A nanobody against a Williamsia ANTAR domain-containing protein

The target is an ANTAR domain-containing protein from Williamsia, and the sequence used may be only part of it.

Target: MPDDEQTITDIHIAIADLARGLHGSDQQALDEVLGSVVTAAVENVAGAEHAGITVTTNRDSLSTQVSTDPLVDTHNKIQVTHQQGPCLEAAWEEPVVRVNDLTTETRWPKYAADAVAMTPFRSILSFRLYTHSETLGSMTLYSLTPNSFPDDAEEIGLLYAAHAAVAWAATERGAQFRSALASRDIIGQAKGMIMERFDINAVQAFNLLRKLSQDSNIPLAKLAQDLVHKDHPPE

Starting nanobody: QVQLQESGGGLVQPGGSLRLSCAASGSISSFKSLGWYRQPPGKQREWVATITNDDQILYADSVKGRFAISRDNAKNTVYLQMNDLKPEDTAVYYCNARSKRSSSWGQGTQVTVSS

Here is the predicted structure of the unmutated complex.
Amino acid sequence: MPDDEQTITDIHIAIADLARGLHGSDQQALDEVLGSVVTAAVENVAGAEHAGITVTTNRDSLSTQVSTDPLVDTHNKIQVTHQQGPCLEAAWEEPVVRVNDLTTETRWPKYAADAVAMTPFRSILSFRLYTHSETLGSMTLYSLTPNSFPDDAEEIGLLYAAHAAVAWAATERGAQFRSALASRDIIGQAKGMIMERFDINAVQAFNLLRKLSQDSNIPLAKLAQDLVHKDHPPE
Amino acid sequence: QVQLQESGGGLVQPGGSLRLSCAASGSISSFKSLGWYRQPPGKQREWVATITNDDQILYADSVKGRFAISRDNAKNTVYLQMNDLKPEDTAVYYCNARSKRSSSWGQGTQVTVSS
């Protein structure tokens, strides 16, 4: 969970900006927003030097949606070749994957050997991107230095990954997002229920809703509606 | 935006040497990393060597022991010394400078190793 109220405010601002940026929404607008997210992640996550967003429709494929450097494409091709790697792991198995030092990485030995041979990347953080559709993907941060990512880089990186996931969902649900202004009250009601039941503040309550939405692959508004309707603690 | 201009390419026999230079229009000491890439005929661009602002040096396995990257901050120039050249080193070589927010690329210089 994030431990910074400014970080939660940034997500709310990002959601509003996405709604405004999707006037007549199309694939070009999505790529522009995702490009801004990965650029901002490189600027703001300690240790990050490159970033990319990767789409996978099955365990055999990775394609680069956006990136800050062509080396991301090279990295994705290595993972596809060996059917191994942190982007595949993040998309399909673990919501956050950390590689502290590719030169000593043992989880994926063929991938690691090629990544070290063919790229300057030495440490990696990869985050699952939740999508409403059948498409799954990841956002990945790269460094040329081993052990480059401090512990808090995971939390800050997750917020940028959440931003990217919202942009992805909004493209598929553009009209639904605008009608979700009408359901803003339902998210507030669910947040209020969580605050009361668990004796936590509004920031903490929203973070729980956001995490549940991302972990369960259920859109935030629907999760809030389900919680309020059933009058139960968060799932 | 910093401009980068490569020079020093040419035709060379296998086993020969070339030194590539990349002149920058401004200070190179402010970039997080400086590097060389190459694009062989009909193939995609591939990484060759990187020098970071704290002087960490990394090489692709295909060039280790034969190529040496260096820089001269006073001249705002990055170098690639290429020794023991092989036909597979034939490519257009590009200089790259990367900051936190952006990267700059040169126009490229042709290196041809003819057997």

Structures and binding outcomes here are all computed predictions, not measurements. Numbering runs sequentially along each chain, without an antibody scheme.

The site spans helices, strands and loops, with an acidic region (Glu43, Glu49, Asp69) and a largely nonpolar one (Leu71, Met118, Pro120). The starting binder presents CDR1 and CDR3 to the first, and framework residues and CDR2 to the second. Each step modifies the reference, meaning the best design so far.

1. Next to the reference, the S33K, K100G variant is predicted to bind far worse. The binder's Ser33, in CDR1, only grazes target Leu144, while Lys100, in CDR3, lies against Val42 and Glu43 and hydrogen-bonds to the Val42 and Ala48 backbone. Glycine cannot supply those side-chain interactions, but with no reliable pose for the variant, either substitution could be responsible.

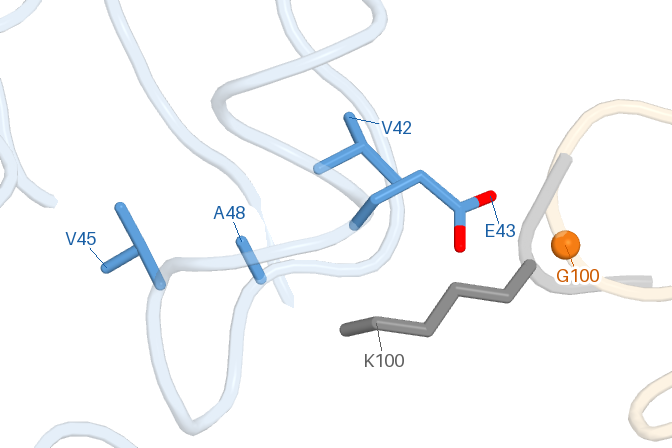
K100G beside target Val42, Glu43 and Ala48, with the old side chain gray, the new one orange and target residues blue. Each close-up shows one of several predicted models, with close polar atoms joined by dashes; the text counts only contacts that most of the models share.

2. Introducing T50I and L58T in CDR2 sharply lowers predicted binding. Thr50 skims target Pro120 and Leu144, and Leu58 rests on Pro120. Threonine at 58 would offer the proline ring less nonpolar surface, though the variant cannot be placed with confidence.

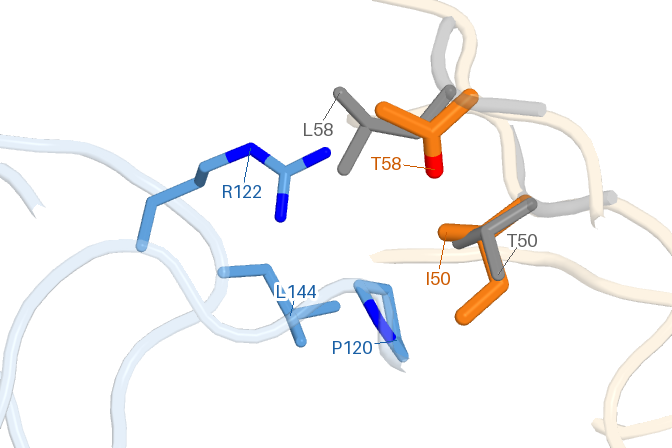
L58T and T50I near target Pro120 and Leu144.

3. The L58V, R98Y variant shows greatly reduced binding in the model. Arg98, in CDR3, lies against target His50, forms a salt bridge with Asp69 and hydrogen-bonds to the Thr68 backbone. Tyrosine removes that charge, valine shortens the side chain facing Pro120, and no dependable pose emerges.

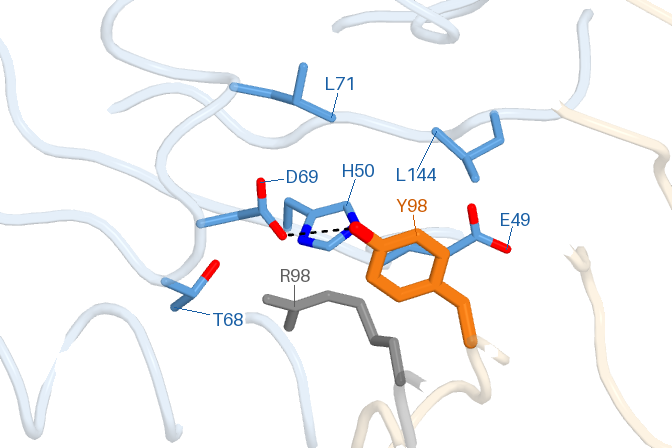
R98Y with target His50, Thr68 and Asp69.

4. Compared with the reference, K32Q with L58A is expected to bind much more weakly. The binder's Lys32, in CDR1, sits against target Glu49. Glutamine gives up a complementary charge and alanine most of the bulk that meets Pro120, but the pose is too uncertain to show which matters.

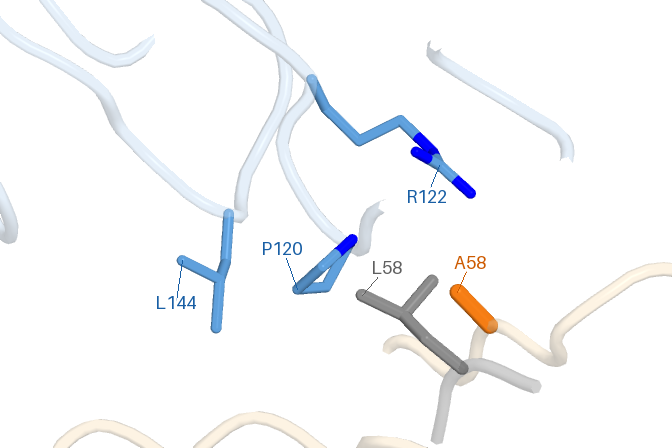
L58A near target Pro120, Arg122 and Leu144.

5. Introducing T52R and L58V causes a large predicted drop in binding. Thr52, in CDR2, only brushes target Leu144, an unpromising neighbor for a long, charged arginine. Leu58 is also shortened again, and without a trustworthy pose the effects remain entangled.

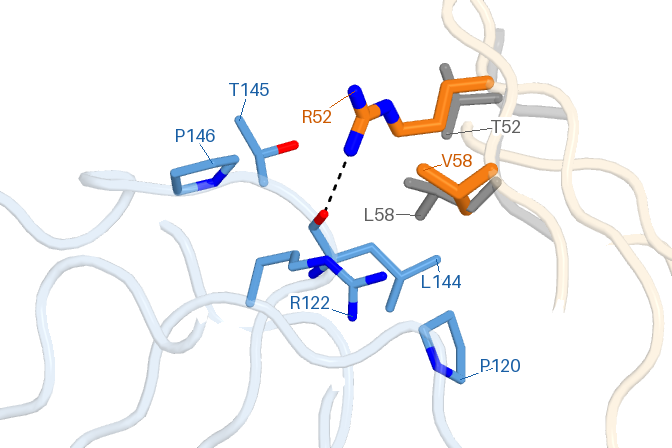
L58V and T52R near target Pro120 and Leu144.

6. The K32R, R98F variant shows much poorer computed binding. Arginine keeps the positive charge that faced target Glu49, whereas phenylalanine can reproduce neither the salt bridge to Asp69 nor the hydrogen bond to Thr68. Again the model finds no convincing arrangement.

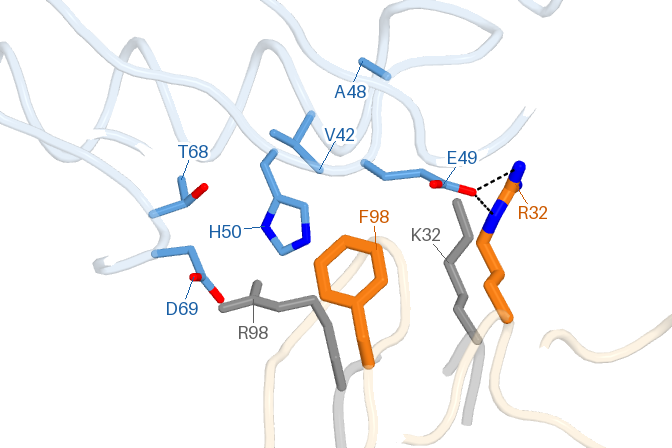
R98F and K32R with target Glu49, His50, Thr68 and Asp69.

7. Next to the reference, the R98D, S103K variant is predicted to bind far better. Asp98 hydrogen-bonds to target His50, although it sits close to the like charge of Asp69. Lys103, replacing a CDR3 serine with no steady contact, takes over the packing and salt bridge with Asp69, while Lys100 stops packing against Glu43. The pair seems to divide Arg98's job, with the lysine perhaps offsetting repulsion between the aspartates. Both substitutions carry forward in the new reference.

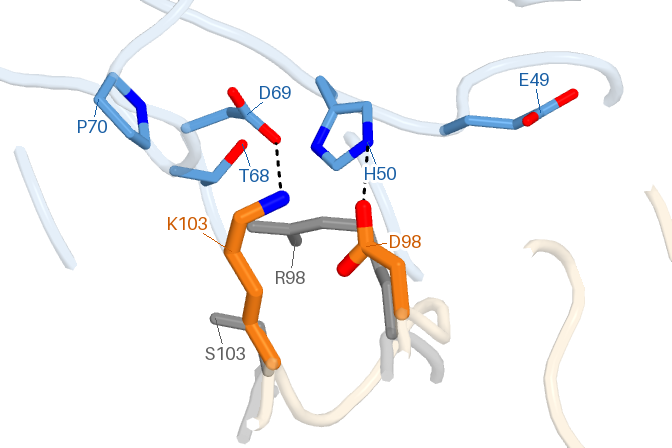
R98D and S103K beside target His50 and Asp69.

8. Introducing R101K and K103Y lowers expected binding considerably. Arg101, in CDR3, forms a salt bridge with target Glu43, but the shorter lysine makes no steady contact. Tyr103 lies against His50, Asp69 and Pro70 and hydrogen-bonds to Asp69, and framework Trp105 gains contact with Pro70. The added packing apparently does not compensate for the lost charge pairs.

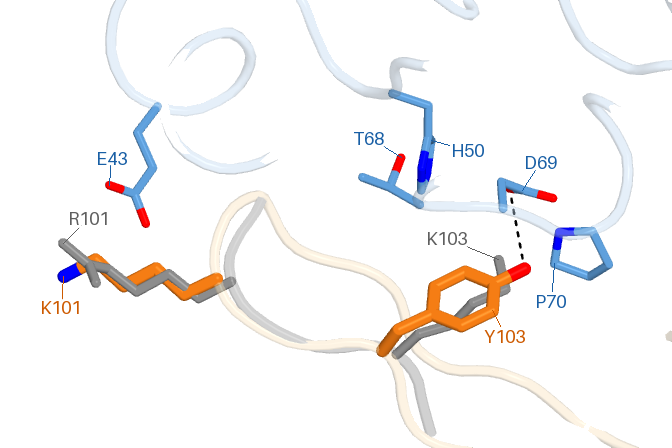
K103Y and R101K with target Glu43, His50, Asp69 and Pro70.

9. The K32H, K100F variant shows a steep fall in modelled binding. His32 loses touch with target Glu49. Phe100 rests on Val42 and Glu43, but its ring cannot donate the lysine's hydrogen bonds to the Val42 and Ala48 backbone. Those losses probably outweigh a new contact between binder Leu58 and target Leu144.

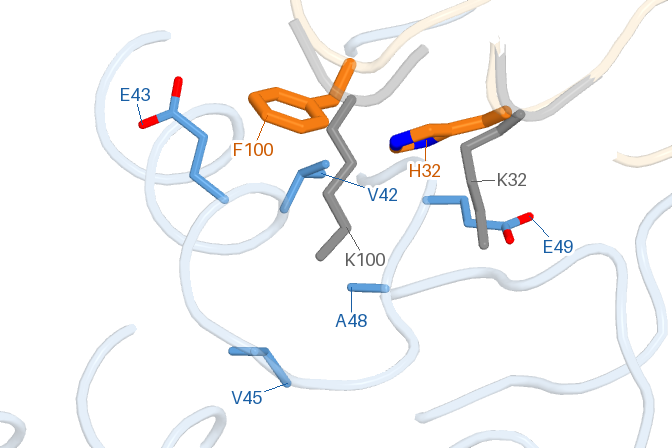
K100F and K32H near target Val42, Glu43, Ala48 and Glu49.

10. Against the reference, Q56E with K103Y is predicted to bind far worse. Gln56, in CDR2, lightly touches target Leu144, Thr145 and Pro146. The substitutions add negative charge there and remove the lysine paired with Asp69, which may suit this acidic site poorly, though there is no reliable pose to inspect.

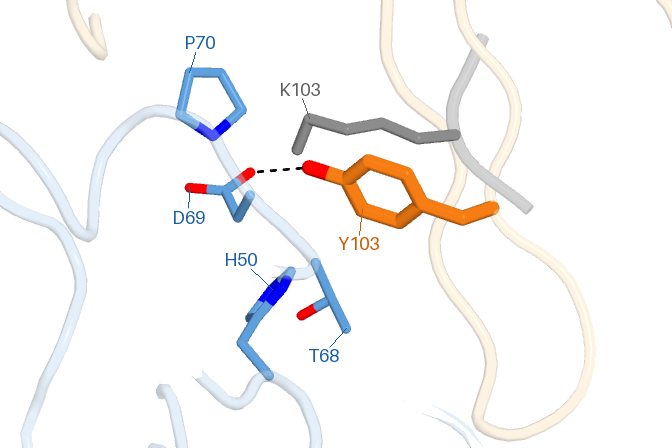
K103Y near target His50, Asp69 and Pro70.

11. Introducing K32I and D98T greatly weakens computed binding. Isoleucine puts a nonpolar group where lysine met target Glu49, and threonine replaces the carboxylate bonded to His50. Removing the like charge beside Asp69 does not rescue the pair, whose pose remains uncertain.

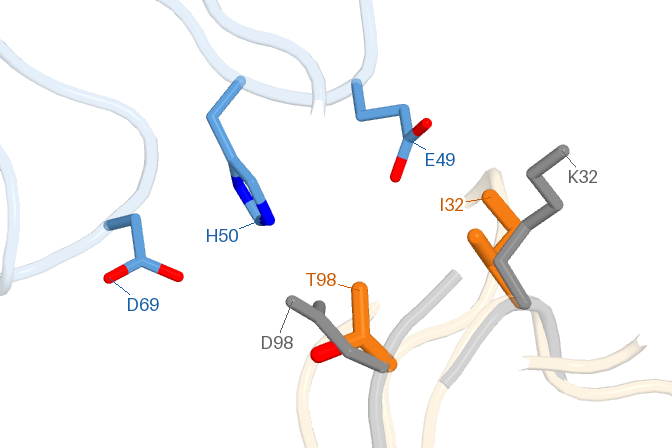
K32I and D98T, laid onto the earlier design's pose, with target Glu49, His50 and Asp69.

12. The K100Q, K103R variant shows reduced predicted binding. Gln100 merely grazes target Val42 and Glu43, without the lysine's backbone hydrogen bonds. Arg103 keeps the salt bridge to Asp69 but loses the packing against it. That retained charge may be why the decline is more moderate here.

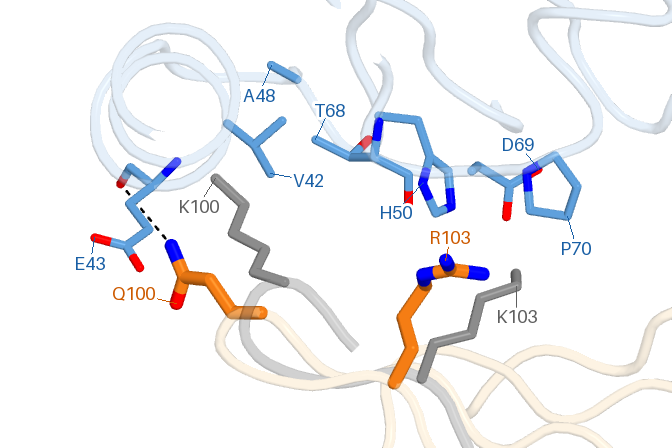
K103R and K100Q with target Val42, Glu43 and Asp69.

13. Next to the reference, the K32Y, L58A variant is expected to bind much less well. Where lysine simply lay against target Glu49, Tyr32 also reaches Leu144 and hydrogen-bonds to His50 and the Glu49 backbone. Ala58, however, leaves Pro120 and only brushes Arg122. The lost nonpolar contact is a plausible cause, although the tyrosine may carry its own cost.

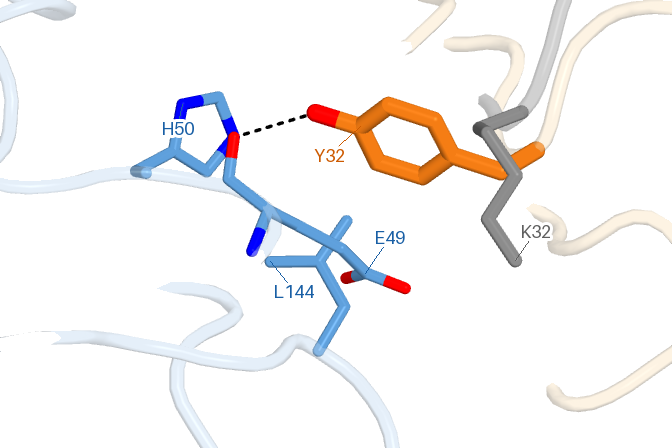
K32Y beside target Glu49, His50 and Leu144.

14. Introducing F31Y and T52I raises predicted binding. Position 31, in CDR1, has no steady target contact with either ring. Ile52 packs against target Leu144, a natural hydrophobic match, where threonine had no lasting contact. Elsewhere, Lys100 trades its packing on Val42 for a hydrogen bond to the Val45 backbone, Lys103 swaps its Asp69 salt bridge for one to the Glu49 backbone, a hydrogen bond too, and Trp105 meets Pro70. Ile52 is the likelier contributor, but is not tested alone. This pair joins the reference.

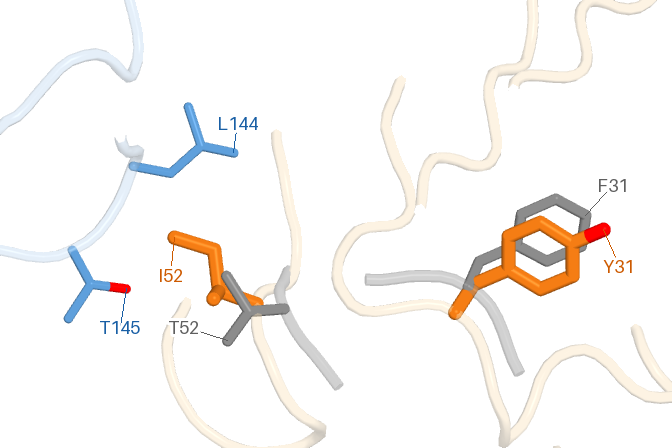
T52I and F31Y with target Leu144 and Thr145.

15. The L58F, R101P variant shows far weaker binding in the model. Phe58 lies against target Arg122 and Pro146 instead of Pro120, and Pro101 touches Val42 in place of the Glu43 salt bridge. Framework Gln44 loses its hydrogen bond to target Lys77. Lys103 returns from Glu49 to Asp69 and Lys100 regains Val42 packing, apparently without making up the deficit.

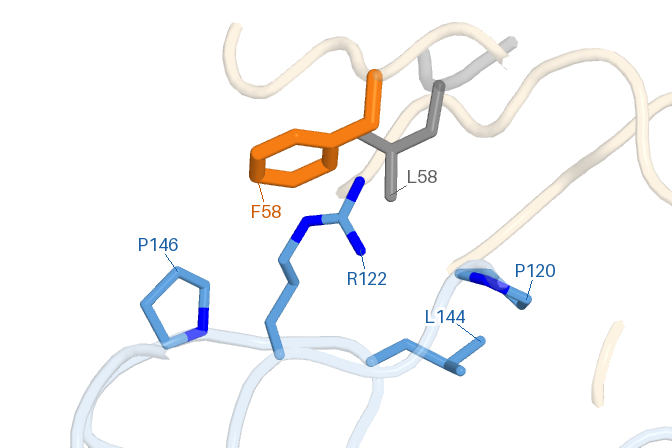
L58F among target Pro120, Arg122 and Pro146.

16. Relative to the reference, D98Y with K100P is predicted to bind far worse. Tyr98 keeps contact with target His50 and adds packing and a backbone hydrogen bond at Glu49, while Lys103 shifts from that backbone to Thr68's. Pro100 cannot donate the lysine's bonds to Val42, Val45 and Ala48, and Arg101 loses Glu43 as a salt-bridge partner. Proline may also distort CDR3.

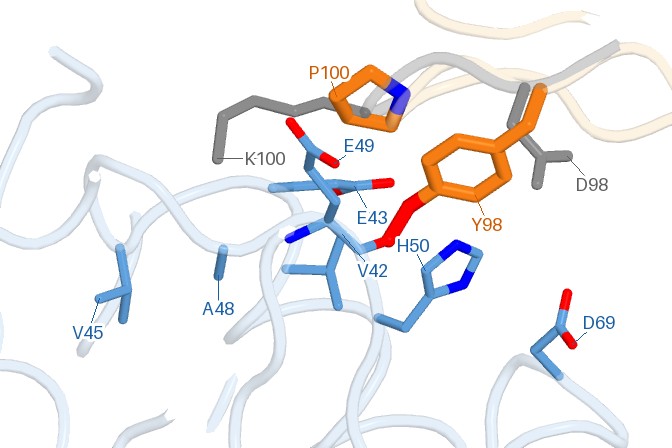
D98Y and K100P with target Val42, Val45, Ala48, Glu49 and His50.

17. Introducing I52L and K103N lowers computed binding substantially. Leu52 still packs against target Leu144, but the short, neutral Asn103 only skims His50 and Thr68, losing the bond to the Glu49 backbone. Lys100 also loses its bond to Ala48, and Arg101 its salt bridge to Glu43. This suggests that Lys103 helps position the whole loop, though the leucine could contribute.

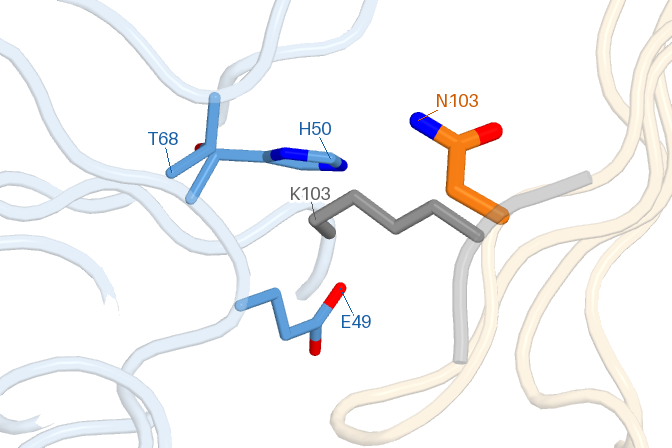
K103N near target Glu49, His50 and Thr68.

The best design overall comes from step 14 and carries F31Y, T52I, R98D and S103K. It is predicted to bind far better than the start, with a confidently modelled interface.

Final nanobody: QVQLQESGGGLVQPGGSLRLSCAASGSISSYKSLGWYRQPPGKQREWVATIINDDQILYADSVKGRFAISRDNAKNTVYLQMNDLKPEDTAVYYCNADSKRSKSWGQGTQVTVSS

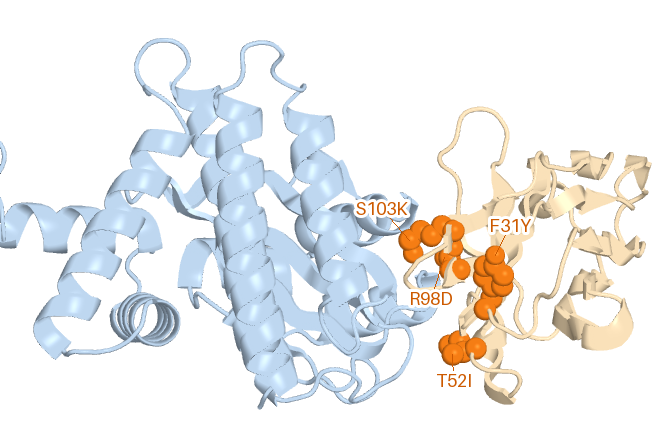
The final complex, with the target pale blue, the binder pale orange and side chains that differ from the start as orange spheres.

Against this target, the predictions favor a basic CDR3: Lys100 donating hydrogen bonds to the backbone of Val42, Val45 and Ala48, Arg101 pairing with Glu43, and Lys103 reaching the Glu49 backbone or Asp69. Alongside Lys103, a small aspartate at 98 suits target His50. In CDR2 they favor aliphatic side chains, Ile52 against Leu144 and Leu58 against Pro120.

The framework, never varied, supplies the rest. The binder's Tyr37 and Trp47 cover target Leu71, with Trp47 extending over Met118 to Pro120, while Trp105 meets Pro70, Gln44 bonds to Lys77 and Asp61 pairs with Ala117 through the backbone.

The predictions disfavor removing CDR3's positive charges, putting aromatics at 98 or prolines at 100 and 101, and replacing Leu58 or Lys32. Because substitutions always come in pairs, these preferences are inferences, and the one for Lys32, which is not a firm contact in the final model, is especially tentative.